Stepwise substitutions in a nanobody designed against CopZ

The target was the copper chaperone CopZ from Bacillaceae.

Target sequence: MKETLKVEGMTCSCCVGKVEKSINQLDGVSSIKIDVDHKEVQVSFNKETVSLGQIKEKIEEEGYKVI

Starting nanobody, numbered sequentially along the chain: QVQLVESGGGLVQPGGSLRLSCAASGFTFRVYAMGWYRQAPGKQRELVARFDSGGRTDYADSVKGRFTISGDNAKNTVYLQMNSLKPEDTAVYYCNAEEVDYGPRMLYYFYWGQGTQVTVSS

The two are predicted to dock like this:
Amino acid sequence: MKETLKVEGMTCSCCVGKVEKSINQLDGVSSIKIDVDHKEVQVSFNKETVSLGQIKEKIEEEGYKVI
Amino acid sequence: QVQLVESGGGLVQPGGSLRLSCAASGFTFRVYAMGWYRQAPGKQRELVARFDSGGRTDYADSVKGRFTISGDNAKNTVYLQMNSLKPEDTAVYYCNAEEVDYGPRMLYYFYWGQGTQVTVSS
């Protein structure tokens, strides 16, 4: 399953590592695409293992806001 | 399509060694880093070892001195030499790659393979 999230607060390349690290802690994430300029995070994941809500929660734990 | 194929996992006794290999293909842009993550039952996925295109290496504290990452980003291949294996090293090991599109939009891509099981038990 592939979903694109709008993520406020990603302002520089340093945010990329923090966002990626938070998401990859979850089992079932197979890929991540991050576009800092458009504040978008696209994730591919196994919906049987992880939910979009869990992914949003991890991103928000790092101090970013998922719209 | 980017593909990461891990191999070399298996069952090994404590104190033994294994060498994991990851063959990667399908990249469109520049591969910035490759590495290995692992996930044991009931635990979060954790970084084991990573090296980048500048030659920098990172290791988890729990594997320093026992595991060695090597490979060639230009060949899109990474290896993990695991020595002095312990039962706590038992996990699914995932190959990881980081790809960057340095065009007008800076796009960052992260990929994980399907994983290879490493079991350390007597």

All structures were computed, and every statement about binding is a prediction drawn from a modelled interface rather than a measurement.

In step 1, the nanobody substitutions R105→Q + L107→H + Y108→F came out behind the starting design in the prediction. In CDR3, Q105 still lay against target H38 but lost arginine's hydrogen bond to it and the salt bridge to target D35. H107 added a hydrogen bond to target D35, and F108 added contact with target V36. These gains may not have made up for the lost charge pair, and the starting design remained the current lead.

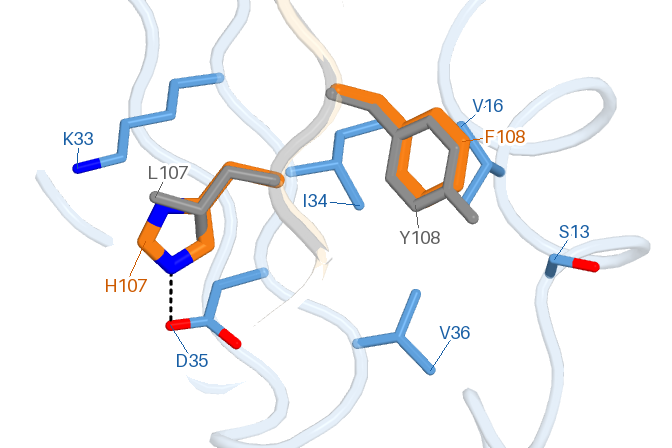
Y108→F and L107→H near target V16, K33, D35 and V36, with old side chains gray, new ones orange and target residues blue. Each close-up shows one of several predicted models, with close polar atoms joined by dashes; some don't hold up in repeat predictions, and the text doesn't count them.

Step 2, R105→K + F110→Y, was expected to reduce affinity greatly. Binder R105 had paired with target D35, and F110 had rested on target V16, E20 and I32. Although both substitutions were conservative, the variant could not be placed reliably on the target, leaving the cause unresolved.

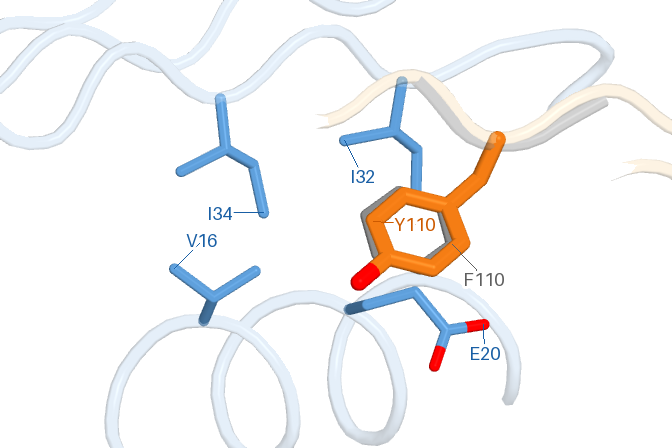
F110→Y beside target V16, E20, I32 and I34.

With P104→L + R105→E + Y108→S, step 3 fell far behind in the prediction. E105 put a negative charge beside target D35, probably turning attraction into repulsion. S108 kept the backbone hydrogen bond to target I34 but lost the ring's contact with target V16, while L104, like proline, only grazed target D37. New contacts from binder M106 to target S13, V36 and D37 did not rescue the variant.

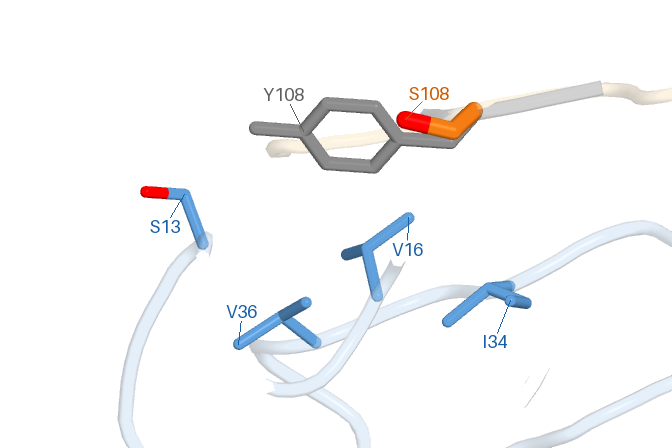
Y108→S with target S13, V16, I34 and V36.

Step 4 introduced R30→S + Y32→A + L107→V, which came out ahead in the prediction and became the current lead. Binder positions 30 and 32, in CDR1, had no stable contact with the target before or after. The smaller V107 preserved packing against target K33 and D35, and binder R105 gained contact with target D37. Valine favors an extended backbone and may have suited this stretch of CDR3, which ran alongside a target strand, but its effect was not isolated.

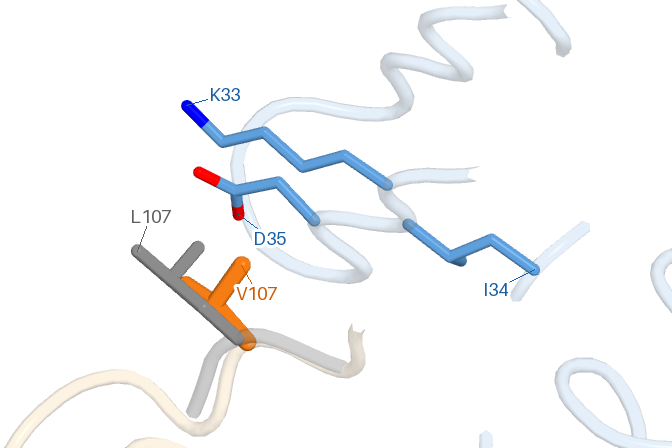
L107→V against target K33, I34 and D35.

A large loss of affinity was predicted for Y108→S + Y109→W + F110→V in step 5. No dependable bound arrangement emerged. In the current lead, Y109 touched target K33, and both Y108 and F110 covered V16 on the target helix. Shrinking those two rings together plausibly removed important nonpolar packing.

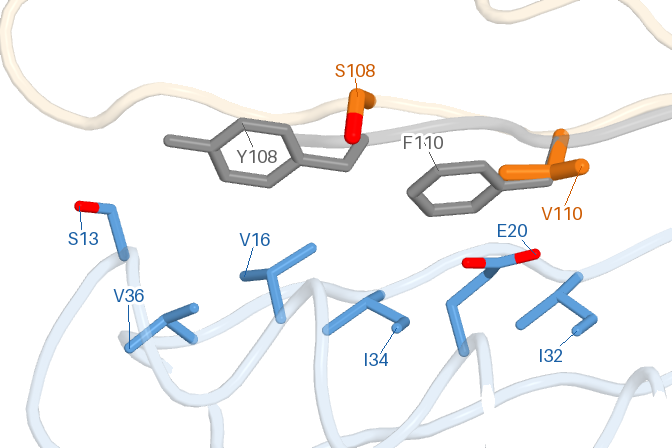
F110→V and Y108→S laid onto the earlier design's pose, near target V16, E20, I32 and I34.

In step 6, G54→Y + V107→L + Y109→V came out behind in the prediction. Y54 in CDR2 made no lasting target contact, and V109 met target K33 as tyrosine had. L107 retained target D35 but lost K33. Contacts from binder Q39 to target D27 and from binder R105 to target D37 also disappeared, suggesting a looser fit.

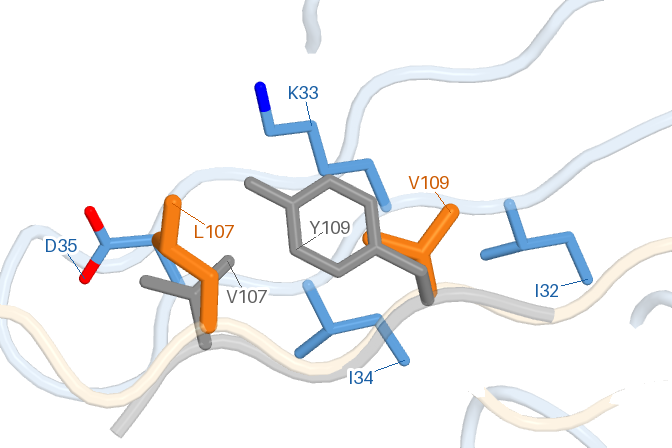
V107→L and Y109→V along target I32, K33, I34 and D35.

The pair Y108→R + Y111→L, in step 7, was expected to reduce affinity sharply. The tyrosines had lain against target V16 and S31, respectively, and the variant's placement was uncertain. A charged arginine may have been a poor neighbor for the nonpolar target V16.

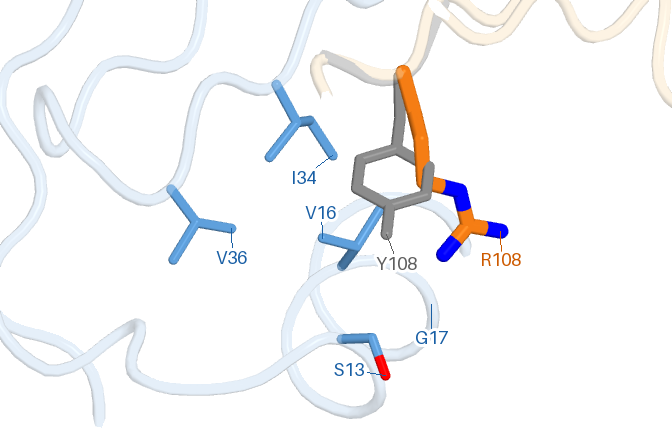
Y108→R near target S13, V16, G17, I34 and V36.

Step 8, G103→S + F110→Y, finished about level in the prediction and was not carried forward. Binder position 103 still lacked a steady partner. Y110 reproduced phenylalanine's packing on target V16, E20 and I32 and its backbone hydrogen bond to I32, so the added hydroxyl appeared to be tolerated here.

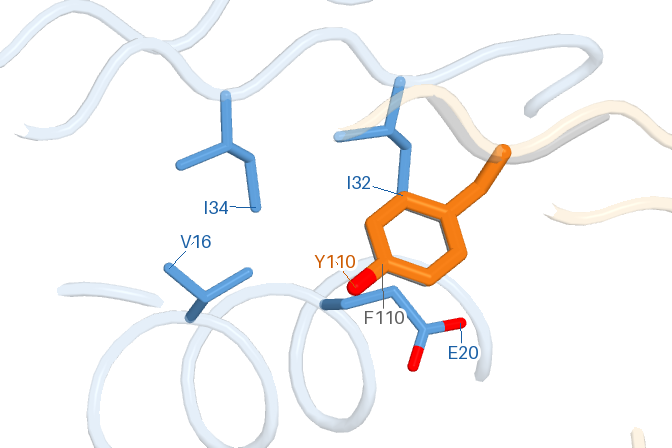
F110→Y among target V16, E20, I32 and I34.

For step 9, the prediction put R105→I + Y108→E + Y111→D far behind. The complex could not be modelled with confidence. Isoleucine could not supply R105's side-chain hydrogen bond to target H38, and carboxylates were probably poor replacements for the rings against target V16 and S31.

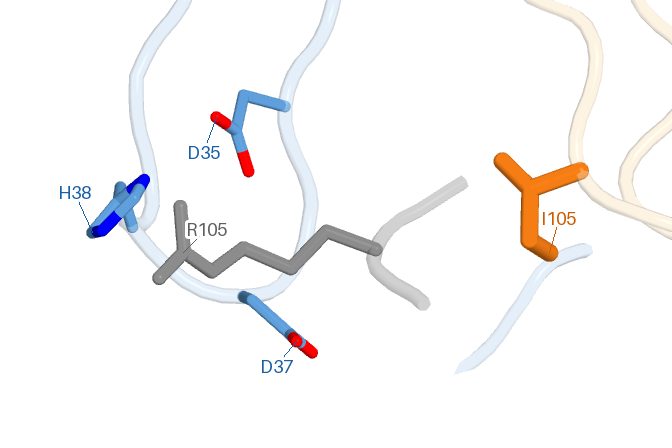
R105→I superimposed on the earlier design's pose, beside target D35, D37 and H38.

Step 10 combined G54→R + V100→T + R105→H and was expected to enhance affinity, making this variant the current lead. Binder positions 54 and 100 remained without stable target contacts. H105 packed against target D37 and H38 as arginine had, but its hydrogen bond went to D37 instead of H38. The compact polar ring may have fitted this site better, although the other substitutions could have contributed indirectly.

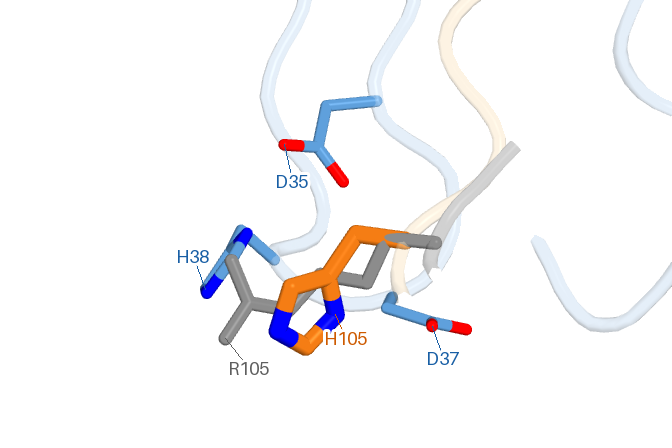
R105→H next to target D35, D37 and H38.

In step 11, H105→R + M106→F + Y108→R trailed by a wide margin in the prediction. This was despite salt bridges from binder R105 to target D35 and from framework R45 to target D27. F106 lost methionine's light contact with target I34, D35 and V36, binder Q39 left target D27, and R45 lost its hydrogen bond to the target V29 backbone. R108 still reached target V16, though perhaps less snugly than a ring.

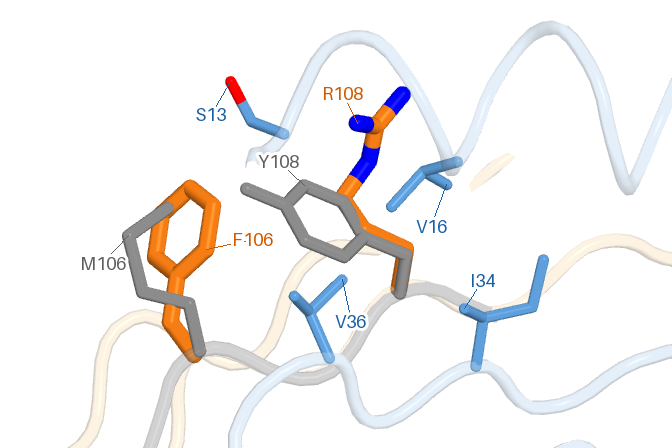
Y108→R and M106→F near target S13, V16, I34 and V36.

Lower affinity was expected from H105→T + Y108→Q in step 12. T105 stayed against target D37 and H38 but lacked the hydrogen bond to D37, while Q108 kept tyrosine's contacts with target V16 and I34. Either the missing bond or the loss of aromatic surface could have been responsible.

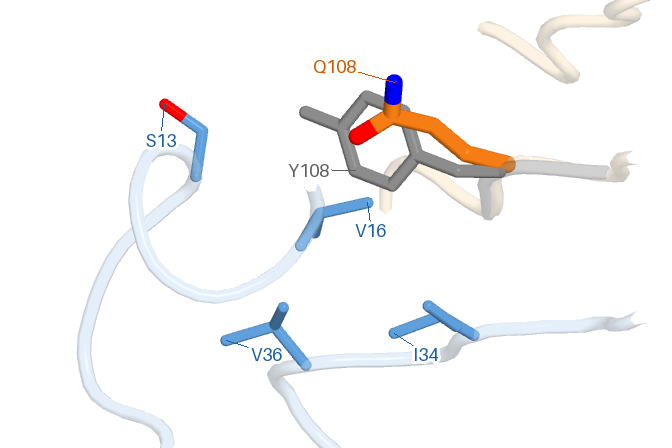
Y108→Q beside target S13, V16, I34 and V36.

Step 13, Y102→E + Y109→V, came out far behind in the prediction. Local contacts did not explain this, since binder position 102 had no steady partner in either form and V109 still touched target K33. Elsewhere, binder M106 gained contacts with target C12 and V36, but binder Q39 lost its packing on target D27, and binder R45 and H105 lost hydrogen bonds to target V29 and D37, respectively. The nanobody may have settled differently on the target.

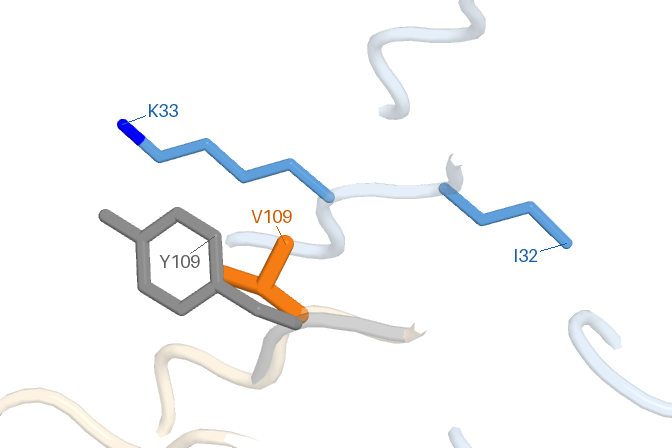
Y109→V with target I32 and K33.

The substitutions in step 14, Y108→W + Y109→I, were expected to reduce affinity. W108 preserved contacts with target V16 and I34, as did I109 with target K33. Binder M106 again engaged target C12 and V36, while binder H105 lost target D37 and Q39 lost target D27. The bulkier indole may have displaced the loop, though I109 could also have played a part.

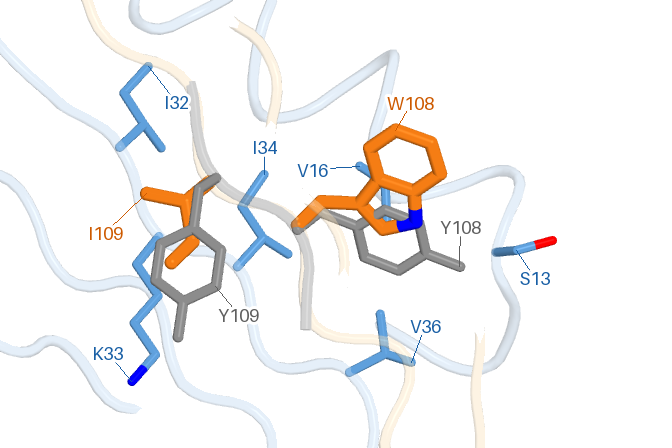
Y108→W and Y109→I near target V16, K33, I34 and V36.

In step 15, Y109→V + Y111→S came out ahead in the prediction and was adopted as the current lead. V109 maintained contact with target K33, whereas S111 gave up tyrosine's packing on target S31 and only brushed target S30 and S31. Framework Q39 and R45 gained hydrogen bonds to target D27 and N24, respectively, and binder M106 reached target C12. Binder H105 lost its bond to target D37 and its packing on H38. Because Y109→V had appeared in two unfavorable variants, the small serine may have helped by letting the framework settle, but it was never tested alone.

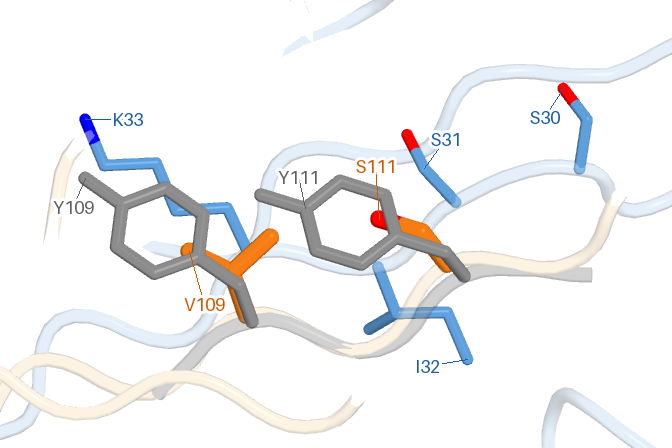
Y109→V and Y111→S along target S30, S31, I32 and K33.

Predicted affinity dropped steeply with Y108→R + V109→F + S111→R in step 16. R108 retained target V16 and I34, F109 retained target K33, and R111 remained at the fringe of target S30 and S31. The unchanged contacts offered no explanation, although added positive charge near a target strand bearing K33 may have been unfavorable.

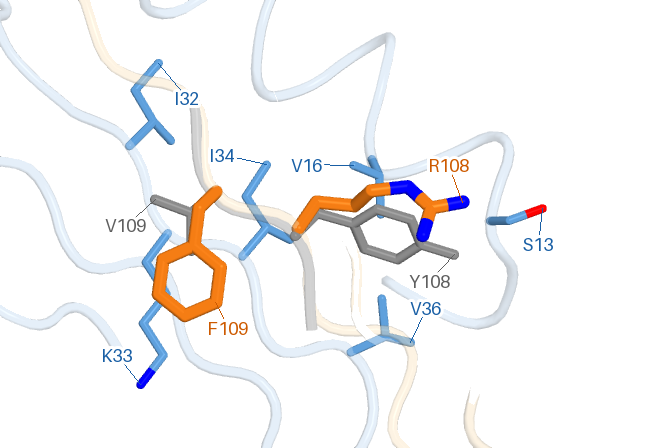
Y108→R and V109→F beside target V16, K33, I34 and V36.

Step 17, Y108→I + V109→L + S111→W, ended far behind in the prediction. I108 and L109 kept their predecessors' partners, W111 pressed against target S31, and binder H105 recovered its bond to target D37 and contact with H38. However, binder R45 and M106 lost hydrogen bonds to the target backbone at V29 and V36, and M106 left target C12. Bulk at binder position 111 or removal of the ring at 108 may have disturbed the alignment.

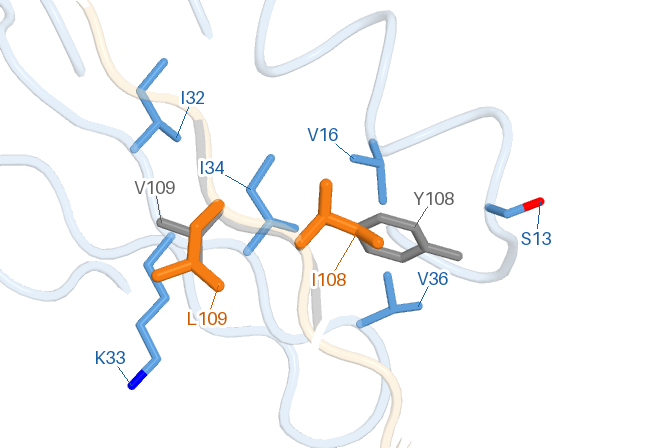
Y108→I and V109→L with target V16, K33, I34 and V36.

In step 18, V107→Y + F110→Y was expected to reduce affinity by a large amount. Y107 lay against target D35, whereas valine had contacted K33, and the framework hydrogen bonds to target D27 and N24 were lost. Y110 kept phenylalanine's contacts and had been tolerated in step 8, making the large ring at binder position 107 the likelier cause.

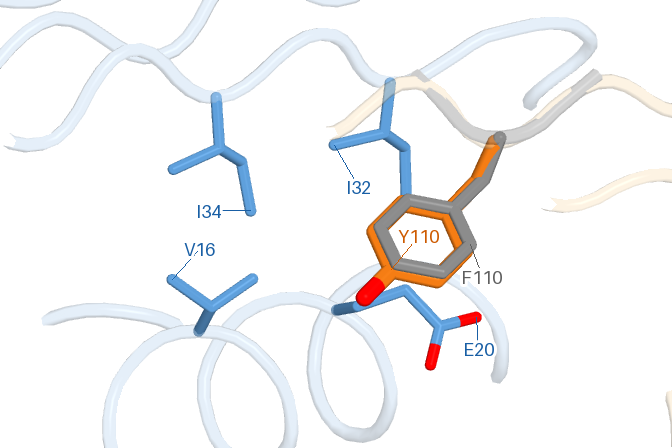
F110→Y against target V16, E20, I32 and I34.

The best design overall was that of step 15, which came out far ahead of the start in the prediction and had a confidently modelled interface. It carried R30→S + Y32→A + G54→R + V100→T + R105→H + L107→V + Y109→V + Y111→S.

Final nanobody: QVQLVESGGGLVQPGGSLRLSCAASGFTFSVAAMGWYRQAPGKQRELVARFDSRGRTDYADSVKGRFTISGDNAKNTVYLQMNSLKPEDTAVYYCNAEETDYGPHMVYVFSWGQGTQVTVSS

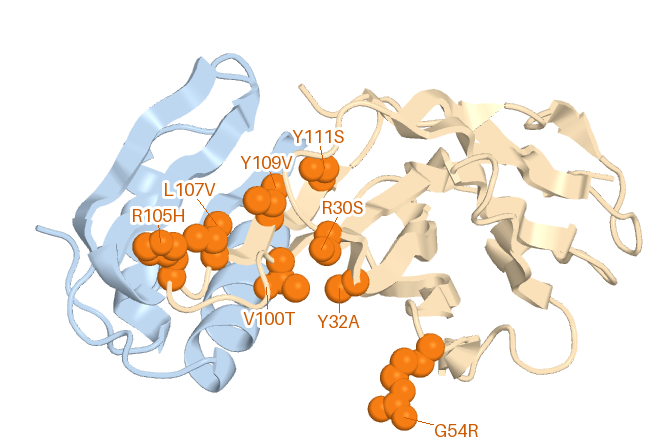
The whole final complex, with the target pale blue, the binder pale orange and side chains that differ from the start as orange spheres.

Taken together, the predictions favored a binder that paired with the target strand, using backbone hydrogen bonds from M106, Y108, F110 and W112 to target V36, I34, I32 and S30, respectively. Large nonpolar or aromatic side chains at these positions supplied the packing: M106 against target C12, S13 and V36, Y108 and F110 over target V16, and F110 and W112 against target E20 and I32. Framework Q39, Q44 and R45 extended the interface with polar side chains around target N24, Q25, D27 and V29, although neither they nor W112 were varied.

Between the large residues, the favored binder had small ones, with valines at 107 and 109 against target K33 and serine at 111. Histidine was accepted at 105, and a salt bridge to target D35 was not required. The predictions argued against an acidic residue at binder position 105, a bulky ring at 107 and, most consistently, replacement of Y108, since every variant lacking that tyrosine came out behind. Because substitutions always came in groups, these preferences for individual positions remain inferences.